# Antibody mutations against a bacterial DUF1311 domain-containing protein

Target (residues named without a prefix): MRKLLFLLLLFPIFSVRAAEPEILCPGQNTVEMRWCASKGLEESRRALKEQLPQEILEKWEQVTKDVCSVAHAPYREGTIYPQMVVGCDDRLNRVLLEEFRRLGS

Starting antibody Fv (heavy chain H: and light chain L:, each numbered sequentially): VH: QVQLVQSGAEVKKPGASVKVSCKASGYTFTNYDINWVRQATGQGLEWMGWIYPKKGLTGYAQKFQGRVTMTRNTSISTAYMELSSLRSEDTAVYYCARSLSPDEPLIFAYWGQGTTVTVSS VL: QSVLTQPPSVSAAPGQKVTISCSGSSSNIGDFLVSWYQQLPGTAPKLLIYDNNKRPSGIPDRFSGSKSGTSATLGITGLQTGDEADYYCGTEDGYGPPIWVFGGGTKLTVL

This is the structural model for those sequences.
């Protein structure tokens, strides 16, 4: 009974799922690392939008971009620089979000 | 030697879709990004997006978001760009370009010959 | 209209030098590497300069690139009639998934 049902499921076996849409973060090359860093930043930005007035968020993002650009300046001429800045922005966002969770999330 | 050979010219009516192919040879197809760039007659270059063939990841210019789909078939080393809901403004030459290296995905080192798409009623 | 501004045209005599400017912002040229492309009439674009100032194999050293602040410059010395073409700067624009932009292009006429 149970084995016969399992064999019937094997007959639709012509279904091969070829798509590989997802990347294991943090990634293995520049494209994958850029994608992974960007996804992380989008998540933390979305969370900050829920906590901050738009004017304050804009000031925060400008300052953190400037800080992260300075912090990673030695890599500015390299291909990893963009994801280093994005990762830095994401980490700073997540540190700030901790203040809101502790104060009354 | 790296070669990108594109499909032939297309004539379409407004509201239709077009799918341009870009067959790659002379390198490991899955290791390099393919970018799509178009150019209307007498106009500048306009970047449309990229595809990373190994994983099928894509990024599109905001202007084309929702109308463009970039795909690939790794078994035949071919990338595709499909543009839907065509308008007369979409009349252009469409190019595919391969990146310089896996670490320089947005340096367009090798170009296809271009595909003319004409959208007219 | 492009976020990268180039002069629409420049001209000079054979043997002279020209520069082509590309003006952007901190979100593109300021933070990202610049490339330059040459498009001869009726042909596909060709990579001329990458990583601000590097030449791919086969590009003569009379083509040079530089970047300062939010502006980039293509320099061409010893102009030849064969240099008559459209020239495009390009770079990434903004962080996140890679997004590219081209300048509006500059037509070089060699008189």
């Amino acid at each position: 009974m149970r084995k016969l049902l399992f064999l019937l499921l094997l007959f639709p076996i012509f279904s091969v799922r070829a798509a590989e849409p997802e990347i294991l973060c943090p990634g293995q090359n520049t494209v994958e690392m850029r994608w992974c860093a960007s996804k992380g930043l989008e998540e933390s930005r979305r969370a900050l939008k829920e906590q901050l007035p738009q004017e304050i968020l804009e000031k925060w993002e400008q300052v953190t971009k400037d800080v992260c650009s300075v912090a990673h300046a030695p890599y500015r001429e390299g291909t990893i620089y963009p994801q280093m800045v994005v990762g830095c922005d994401d980490r700073l966002n997540r540190v700030l979000l901790e203040e809101f969770r502790r104060l009354g999330s | 030697q790296v070669q990108l050979v594109q499909s032939g010219a297309e004539v379409k009516k407004p509201g239709a879709s077009v799918k341009v192919s870009c067959k790659a040879s002379g390198y490991t197809f899955t290791n390099y990004d393919i970018n799509w760039v178009r150019q209307a007659t007498g106009q500048g270059l306009e970047w449309m997006g990229w595809i990373y063939p190994k994983k099928g990841l894509t990024g599109y210019a905001q202007k084309f978001q929702g109308r463009v789909t970039m795909t690939r078939n790794t078994s035949i080393s071919t990338a595709y760009m499909e543009l839907s809901s065509l308008r007369s403004e979409d009349t252009a030459v469409y190019y595919c370009a391969r990146s310089l290296s896996p670490d320089e995905p947005l340096i367009f080192a090798y170009w296809g010959q271009g595909t003319t798409v004409t959208v007219s009623s | 209209q492009s976020v990268l501004t180039q002069p629409p045209s420049v001209s000079a005599a054979p043997g002279q030098k020209v520069t082509i400017s590309c003006s952007g912002s901190s979100s593109n040229i300021g933070d990202f590497l610049v490339s330059w492309y040459q498009q001869l009439p009726g042909t596909a674009p060709k990579l001329l300069i990458y990583d601000n100032n590097k030449r791919p194999s086969g590009i003569p050293d009379r083509f040079s690139g530089s970047k300062s602040g939010t502006s980039a410059t293509l320099g061409i010395t010893g102009l030849q009639t064969g240099d008559e073409a459209d020239y495009y700067c390009g770079t990434e624009d903004g962080y996140g998934p890679p997004i590219w932009v081209f300048g509006g292009g500059t037509k070089l006429t060699v008189l």

All structures and outcomes here are computed predictions, with no binding measured.

## Round 1: L:Asp31Asn

L:Asp31, in CDR-L1, forms salt bridges with target Lys65 and Arg76. Should it become Asn, predicted recognition continues about unaltered, so the starting design remains the running best. The amide hydrogen-bonds to Ser69, Arg76 and Tyr81, which may compensate for the lost charge.

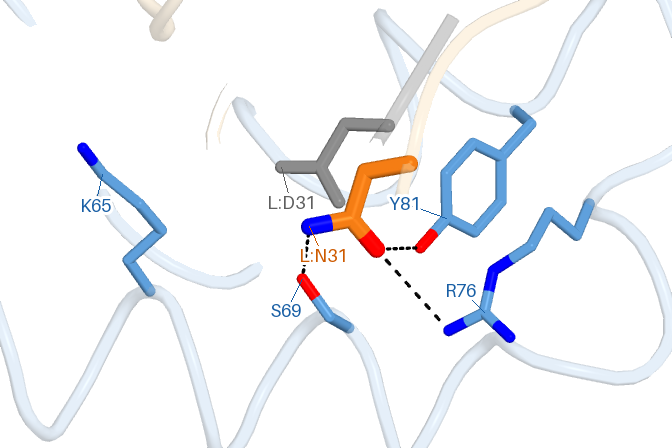
L:Asp31Asn (old side chain gray, new orange) with target Lys65, Ser69, Arg76 and Tyr81 (blue). In every panel, a dashed line is a polar contact in that particular model; the text follows the consensus of the predictions, so the two can differ.

## Round 2: H:Asp33Lys/H:Asp103Thr

H:Asp33 in CDR-H1 grazes Val31, and H:Asp103 in CDR-H3 hydrogen-bonds to Thr30. The binding outlook is likely negative, and the pair is dropped. No reliable pose emerges, so contacts cannot explain the result.

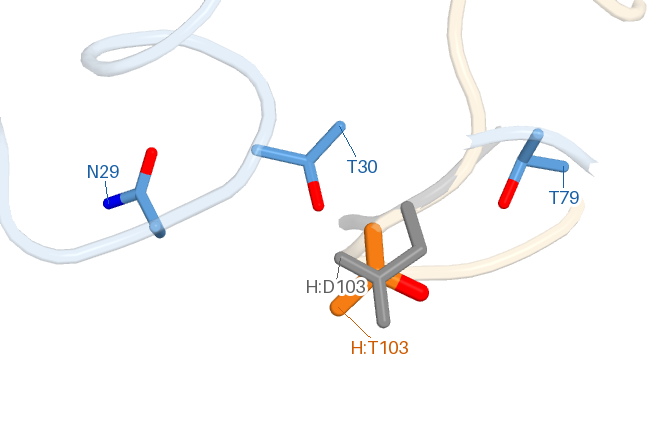
H:Asp103Thr with target Asn29, Thr30 and Thr79.

## Round 3: L:Ser26Glu/L:Phe32Gly

In CDR-L1, L:Ser26 brushes Lys65 and L:Phe32 rests against Pro82. The predicted effect on binding is unfavorable, so neither mutation is kept. The pose is uncertain, though stripping the ring from Pro82 could contribute.

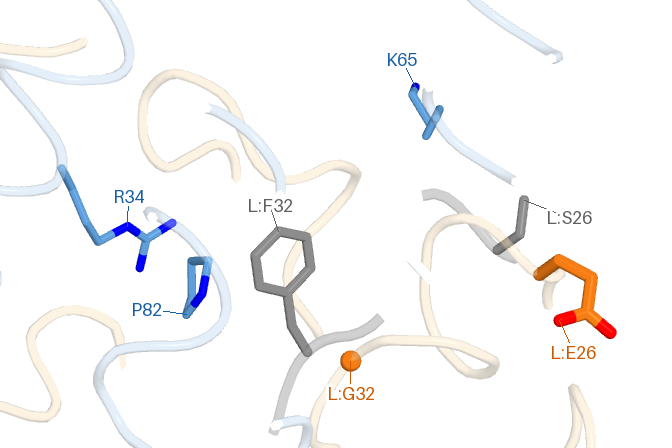
L:Ser26Glu/L:Phe32Gly with target Arg34, Lys65 and Pro82.

## Round 4: H:Glu104Asp/L:Asp31Ser

H:Glu104 in CDR-H3 just reaches Thr79, while L:Asp31 pairs with Lys65 and Arg76. With both shortened, the modelled binder underperforms the running best and is set aside. Without a dependable pose, the cause stays open.

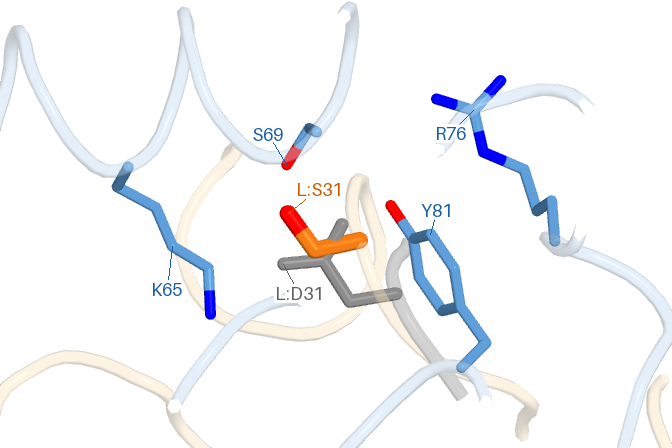
L:Asp31Ser with target Lys65, Ser69, Arg76 and Tyr81.

## Round 5: L:Tyr95Phe

L:Tyr95 in CDR-L3 lies against Lys65, Pro82, Val85 and Val86. With Phe, predictions suggest the binder may well bind more avidly, and it becomes the running best. The ring keeps the same partners, so this largely nonpolar patch perhaps suits a ring with no hydroxyl to desolvate.

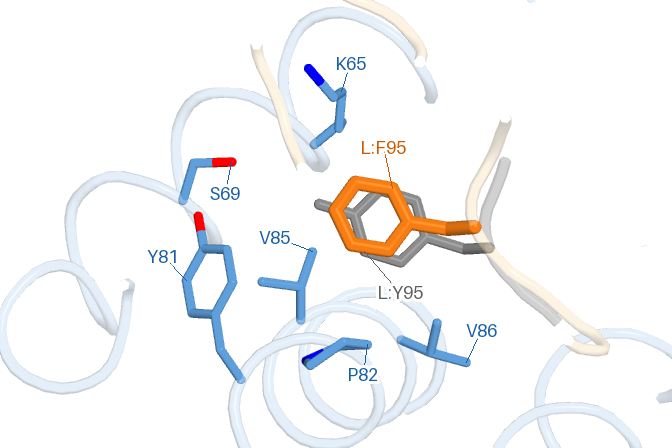
L:Tyr95Phe with target Lys65, Pro82, Val85 and Val86.

## Round 6: H:Asp33Asn/H:Pro105Ile

H:Asp33 skims Val31, and H:Pro105 in CDR-H3 sits against Thr30 and Val31. Judged against the running best, the computed effect on binding is an improvement, and both mutations carry forward.

H:Asn33 still only skims Val31, while H:Ile105 packs against it. Less charge or a branched hydrocarbon beside this valine could each help, but their shares cannot be separated.

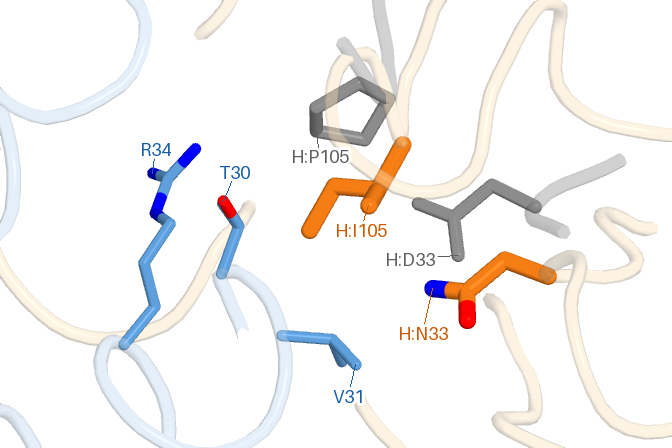
H:Asp33Asn/H:Pro105Ile with target Thr30, Val31 and Arg34.

## Round 7: H:Asn33Ser/L:Gly96Ala

H:Asn33 lightly contacts Val31, as L:Gly96 in CDR-L3 does Arg34, Ser38 and Val86. Should both mutations be made, recognition is predicted to improve, giving a new running best.

H:Ser33 only grazes Val31, and L:Ala96 only grazes Arg45. Elsewhere, Trp35 gains packing from H:Trp50 and a backbone hydrogen bond with H:Thr58, and H:Ile105 reaches Arg34, although some packing on Glu77, Thr79 and Tyr81 is lost. The benefit may come from how the loops settle.

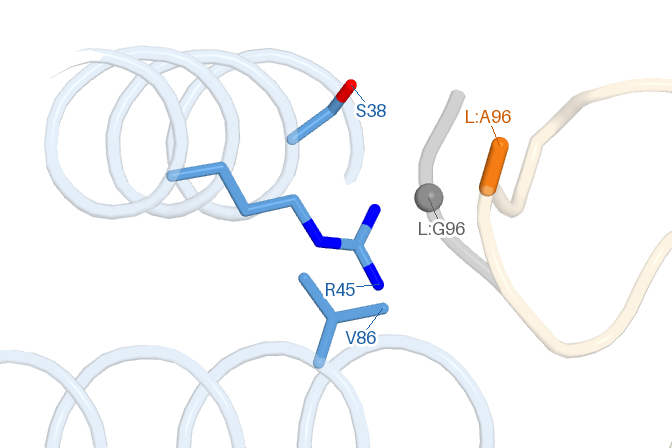
L:Gly96Ala with target Ser38, Arg45 and Val86.

## Round 8: L:Leu33Asn/L:Pro98Gln

L:Leu33 in CDR-L1 now scarcely meets Glu77, while L:Pro98 in CDR-L3 leans on Arg34. The predicted binding outlook is negative, and the running best stands. L:Asn33 has no lasting contact, and L:Gln98 packs against Ser38 instead of Arg34. Losing proline's packing or rigidity may contribute.

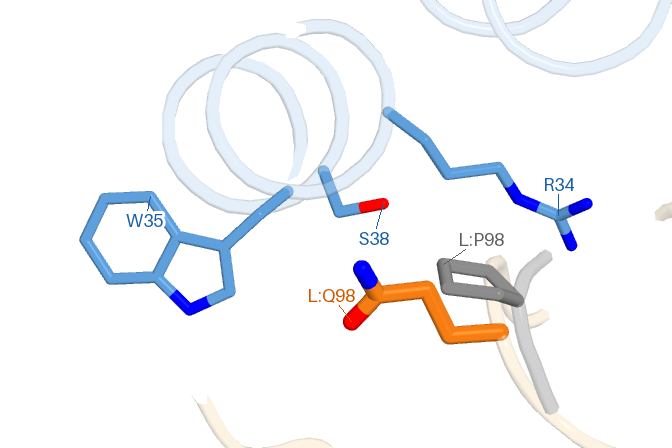
L:Pro98Gln with target Arg34, Trp35 and Ser38.

## Round 9: L:Asp31Ser/L:Pro98Ala

Besides its salt bridges to Lys65 and Arg76, L:Asp31 now hydrogen-bonds to Ser69 and Tyr81 and packs against the latter. L:Pro98 rests on Arg34. The computed effect on binding is strongly unfavorable, and the pair is discarded.

L:Ser31 merely brushes Arg76 and Tyr81, and L:Ala98 hardly reaches Arg34. New CDR-H3 packing on Thr30 and Thr79 apparently cannot compensate.

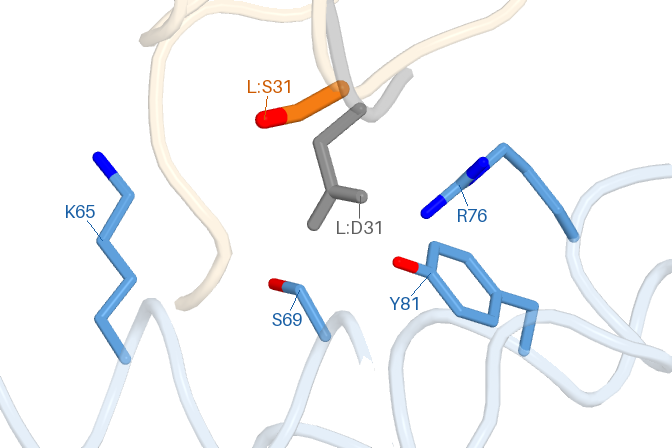
L:Asp31Ser with target Lys65, Ser69, Arg76 and Tyr81.

## Round 10: L:Asp31Ser

Here L:Asp31, the partner of Lys65, Ser69, Arg76 and Tyr81, changes alone. With Ser in place, the modelled binder falls far below the running best and is not kept.

Only the hydrogen bond to Ser69 survives. Since neutral Asn is tolerated in the starting design, serine's shorter reach probably matters more than its lack of charge.

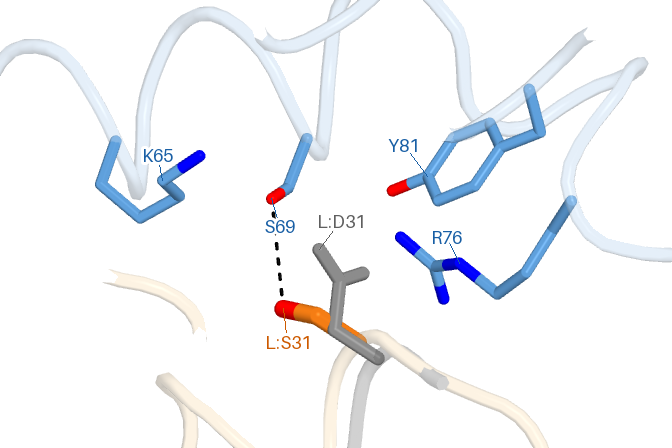
L:Asp31Ser with target Lys65, Ser69, Arg76 and Tyr81.

## Round 11: H:Tyr52Val/L:Leu33Phe

H:Tyr52 in CDR-H2 hydrogen-bonds to Asn29 and lies against Val31, and L:Leu33 skims Glu77. With these mutations, the binder is expected to bind far less avidly, so both are dropped.

H:Val52 retains Val31 but cannot bond to Asn29, while L:Phe33 packs against Glu77. H:Trp50, H:Leu57 and H:Thr58 also lose contacts, suggesting a disturbance of CDR-H2 that outweighs gains elsewhere.

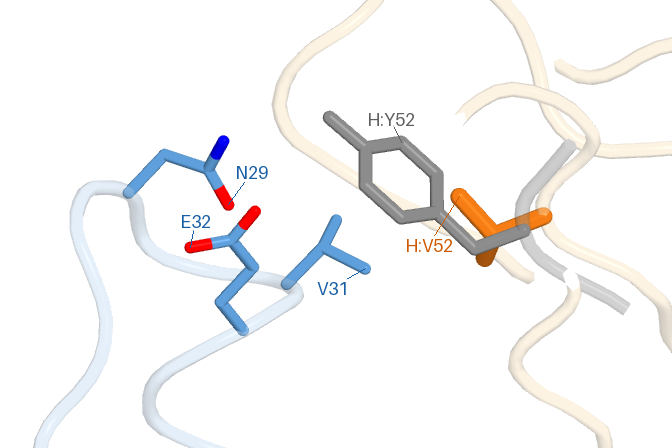
H:Tyr52Val with target Asn29, Val31 and Glu32.

## Round 12: L:Phe95Tyr/L:Pro97Lys

In CDR-L3, L:Phe95 now lies against Gln62 and Lys65 and makes a backbone hydrogen bond to Arg45, while L:Pro97 covers Val86. Against the running best, the predicted effect on binding is a large reduction, and neither mutation stays.

L:Tyr95 hydrogen-bonds to Asp89 and packs against it, Leu41, Lys65 and Val85. L:Lys97 forms a salt bridge with Glu42. These polar pairings may come at the cost of overall fit, since CDR-H2 loses contacts with Val31, Glu32 and Trp35.

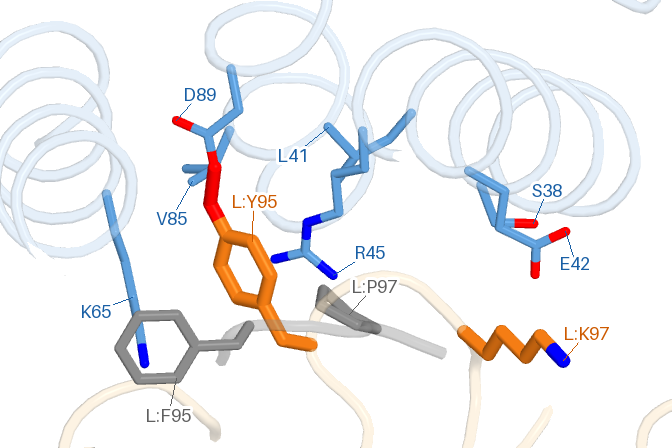
L:Phe95Tyr/L:Pro97Lys with target Leu41, Glu42, Lys65, Val85 and Asp89.

## Round 13: H:Leu57Trp/L:Phe95Met

H:Leu57 in CDR-H2 nestles among Pro21, Ile23, Glu32 and Trp35, and L:Phe95 engages Arg45, Gln62 and Lys65. Should both be replaced, predicted recognition deteriorates, so the running best holds.

H:Trp57 keeps only Glu32 and Trp35, and nearby H:Lys55 loses Ile23 and its salt bridge to Glu32. L:Met95 lies against Lys65, Tyr81, Val85 and Val86. The indole may be too bulky, though the flexible methionine could also contribute.

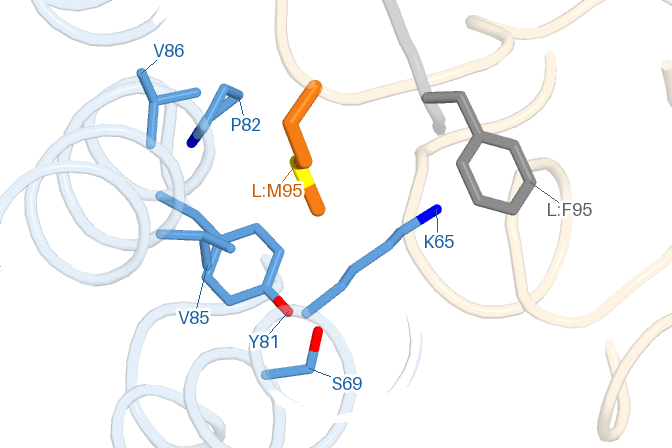
L:Phe95Met, with the old binder laid onto the new pose, and target Lys65, Tyr81, Val85 and Val86.

## Round 14: H:Pro102Ala/L:Pro97Ala

H:Pro102 in CDR-H3 grazes Val31, and L:Pro97 sits on Val86. The modelled binding outlook is negative, so both prolines stay.

H:Ala102 still grazes Val31, but L:Ala97 leaves Val86 and only brushes Ser38. L:Asp31 also loses its bond to Ser69 and its packing on Tyr81. More flexible loops might underlie these shifts.

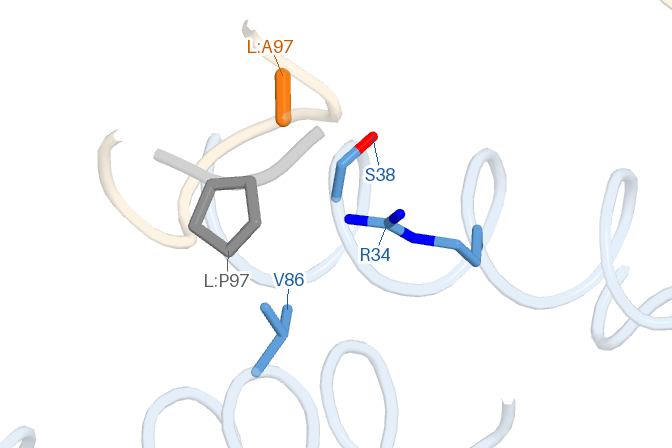
L:Pro97Ala with target Arg34, Ser38 and Val86.

## Round 15: H:Ile105Asn/L:Phe95Thr

H:Ile105 packs against Val31 and Arg34, while L:Phe95 meets Arg45, Gln62 and Lys65. The predicted effect on binding is strongly unfavorable, and the pair is rejected. Neither new residue holds a steady contact, which suggests that one or both sites need nonpolar bulk.

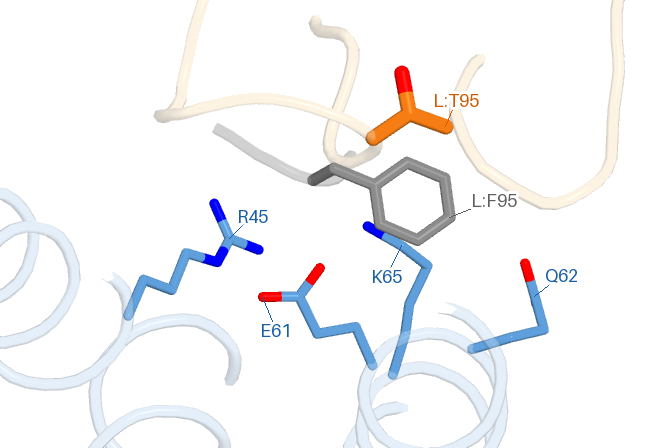
L:Phe95Thr with target Arg45, Glu61, Gln62 and Lys65.

## Round 16: H:Trp50Leu/L:Ser27Arg

H:Trp50 in CDR-H2 spans Val31 and Trp35, and L:Ser27 in CDR-L1 rests against Lys65. With both mutations in place, the modelled binder greatly underperforms the running best and is set aside.

H:Leu50 makes no stable contact, L:Arg27 hardly meets Lys65, and H:Tyr52, H:Leu57 and H:Ile105 each lose a partner. Leucine may be too small to replace the indole, and arginine may be repelled by Lys65.

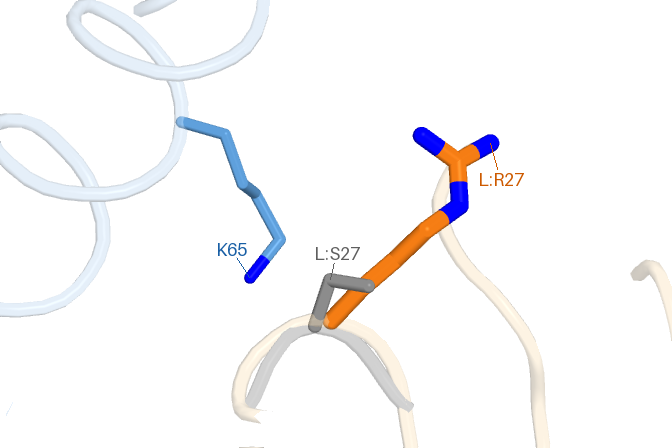
L:Ser27Arg with target Lys65.

## What the target wants from a binder

The overall best is the round 7 design, carrying H:Asp33Ser/H:Pro105Ile/L:Tyr95Phe/L:Gly96Ala. It is predicted to bind far better than the start, with a confidently modelled interface.

Its sequence: VH: QVQLVQSGAEVKKPGASVKVSCKASGYTFTNYSINWVRQATGQGLEWMGWIYPKKGLTGYAQKFQGRVTMTRNTSISTAYMELSSLRSEDTAVYYCARSLSPDEILIFAYWGQGTTVTVSS VL: QSVLTQPPSVSAAPGQKVTISCSGSSSNIGDFLVSWYQQLPGTAPKLLIYDNNKRPSGIPDRFSGSKSGTSATLGITGLQTGDEADYYCGTEDGFAPPIWVFGGGTKLTVL

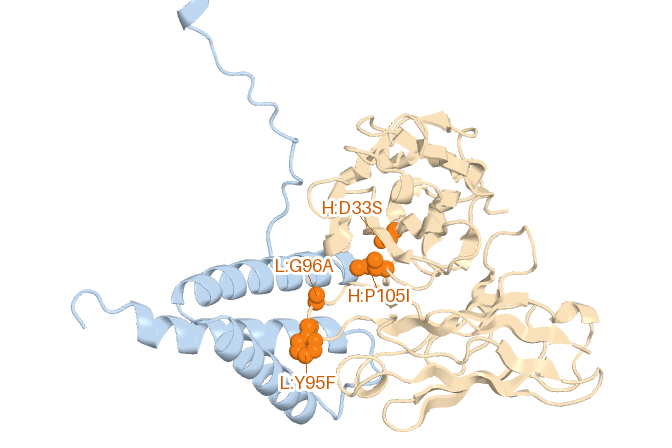
The final complex, target pale blue and binder pale orange, with side chains that differ from the start as orange spheres.

Around target Val31 and Trp35, the predictions favor aromatic H:Trp50 and H:Tyr52, the latter bonding to Asn29, alongside aliphatic H:Leu57 and H:Ile105. H:Lys55 and L:Glu92 supply opposite charges for Glu32 and Arg34, though neither is varied.

On the light chain, they favor a polar residue at L:31 long enough to engage Ser69, Arg76 and Tyr81. Asp does so and also pairs with Lys65, while Asn does about as well in the starting design. They also favor Phe at L:95, the L:Phe32 ring on Pro82, and L:Pro97 and L:Pro98 against Val86 and Arg34.

The predictions argue most directly against serine at L:31. Paired mutations also caution against shrinking the aromatics, enlarging H:Leu57, making packing residues polar or replacing the CDR-L3 prolines, even when a new salt bridge or hydrogen bond appears in return.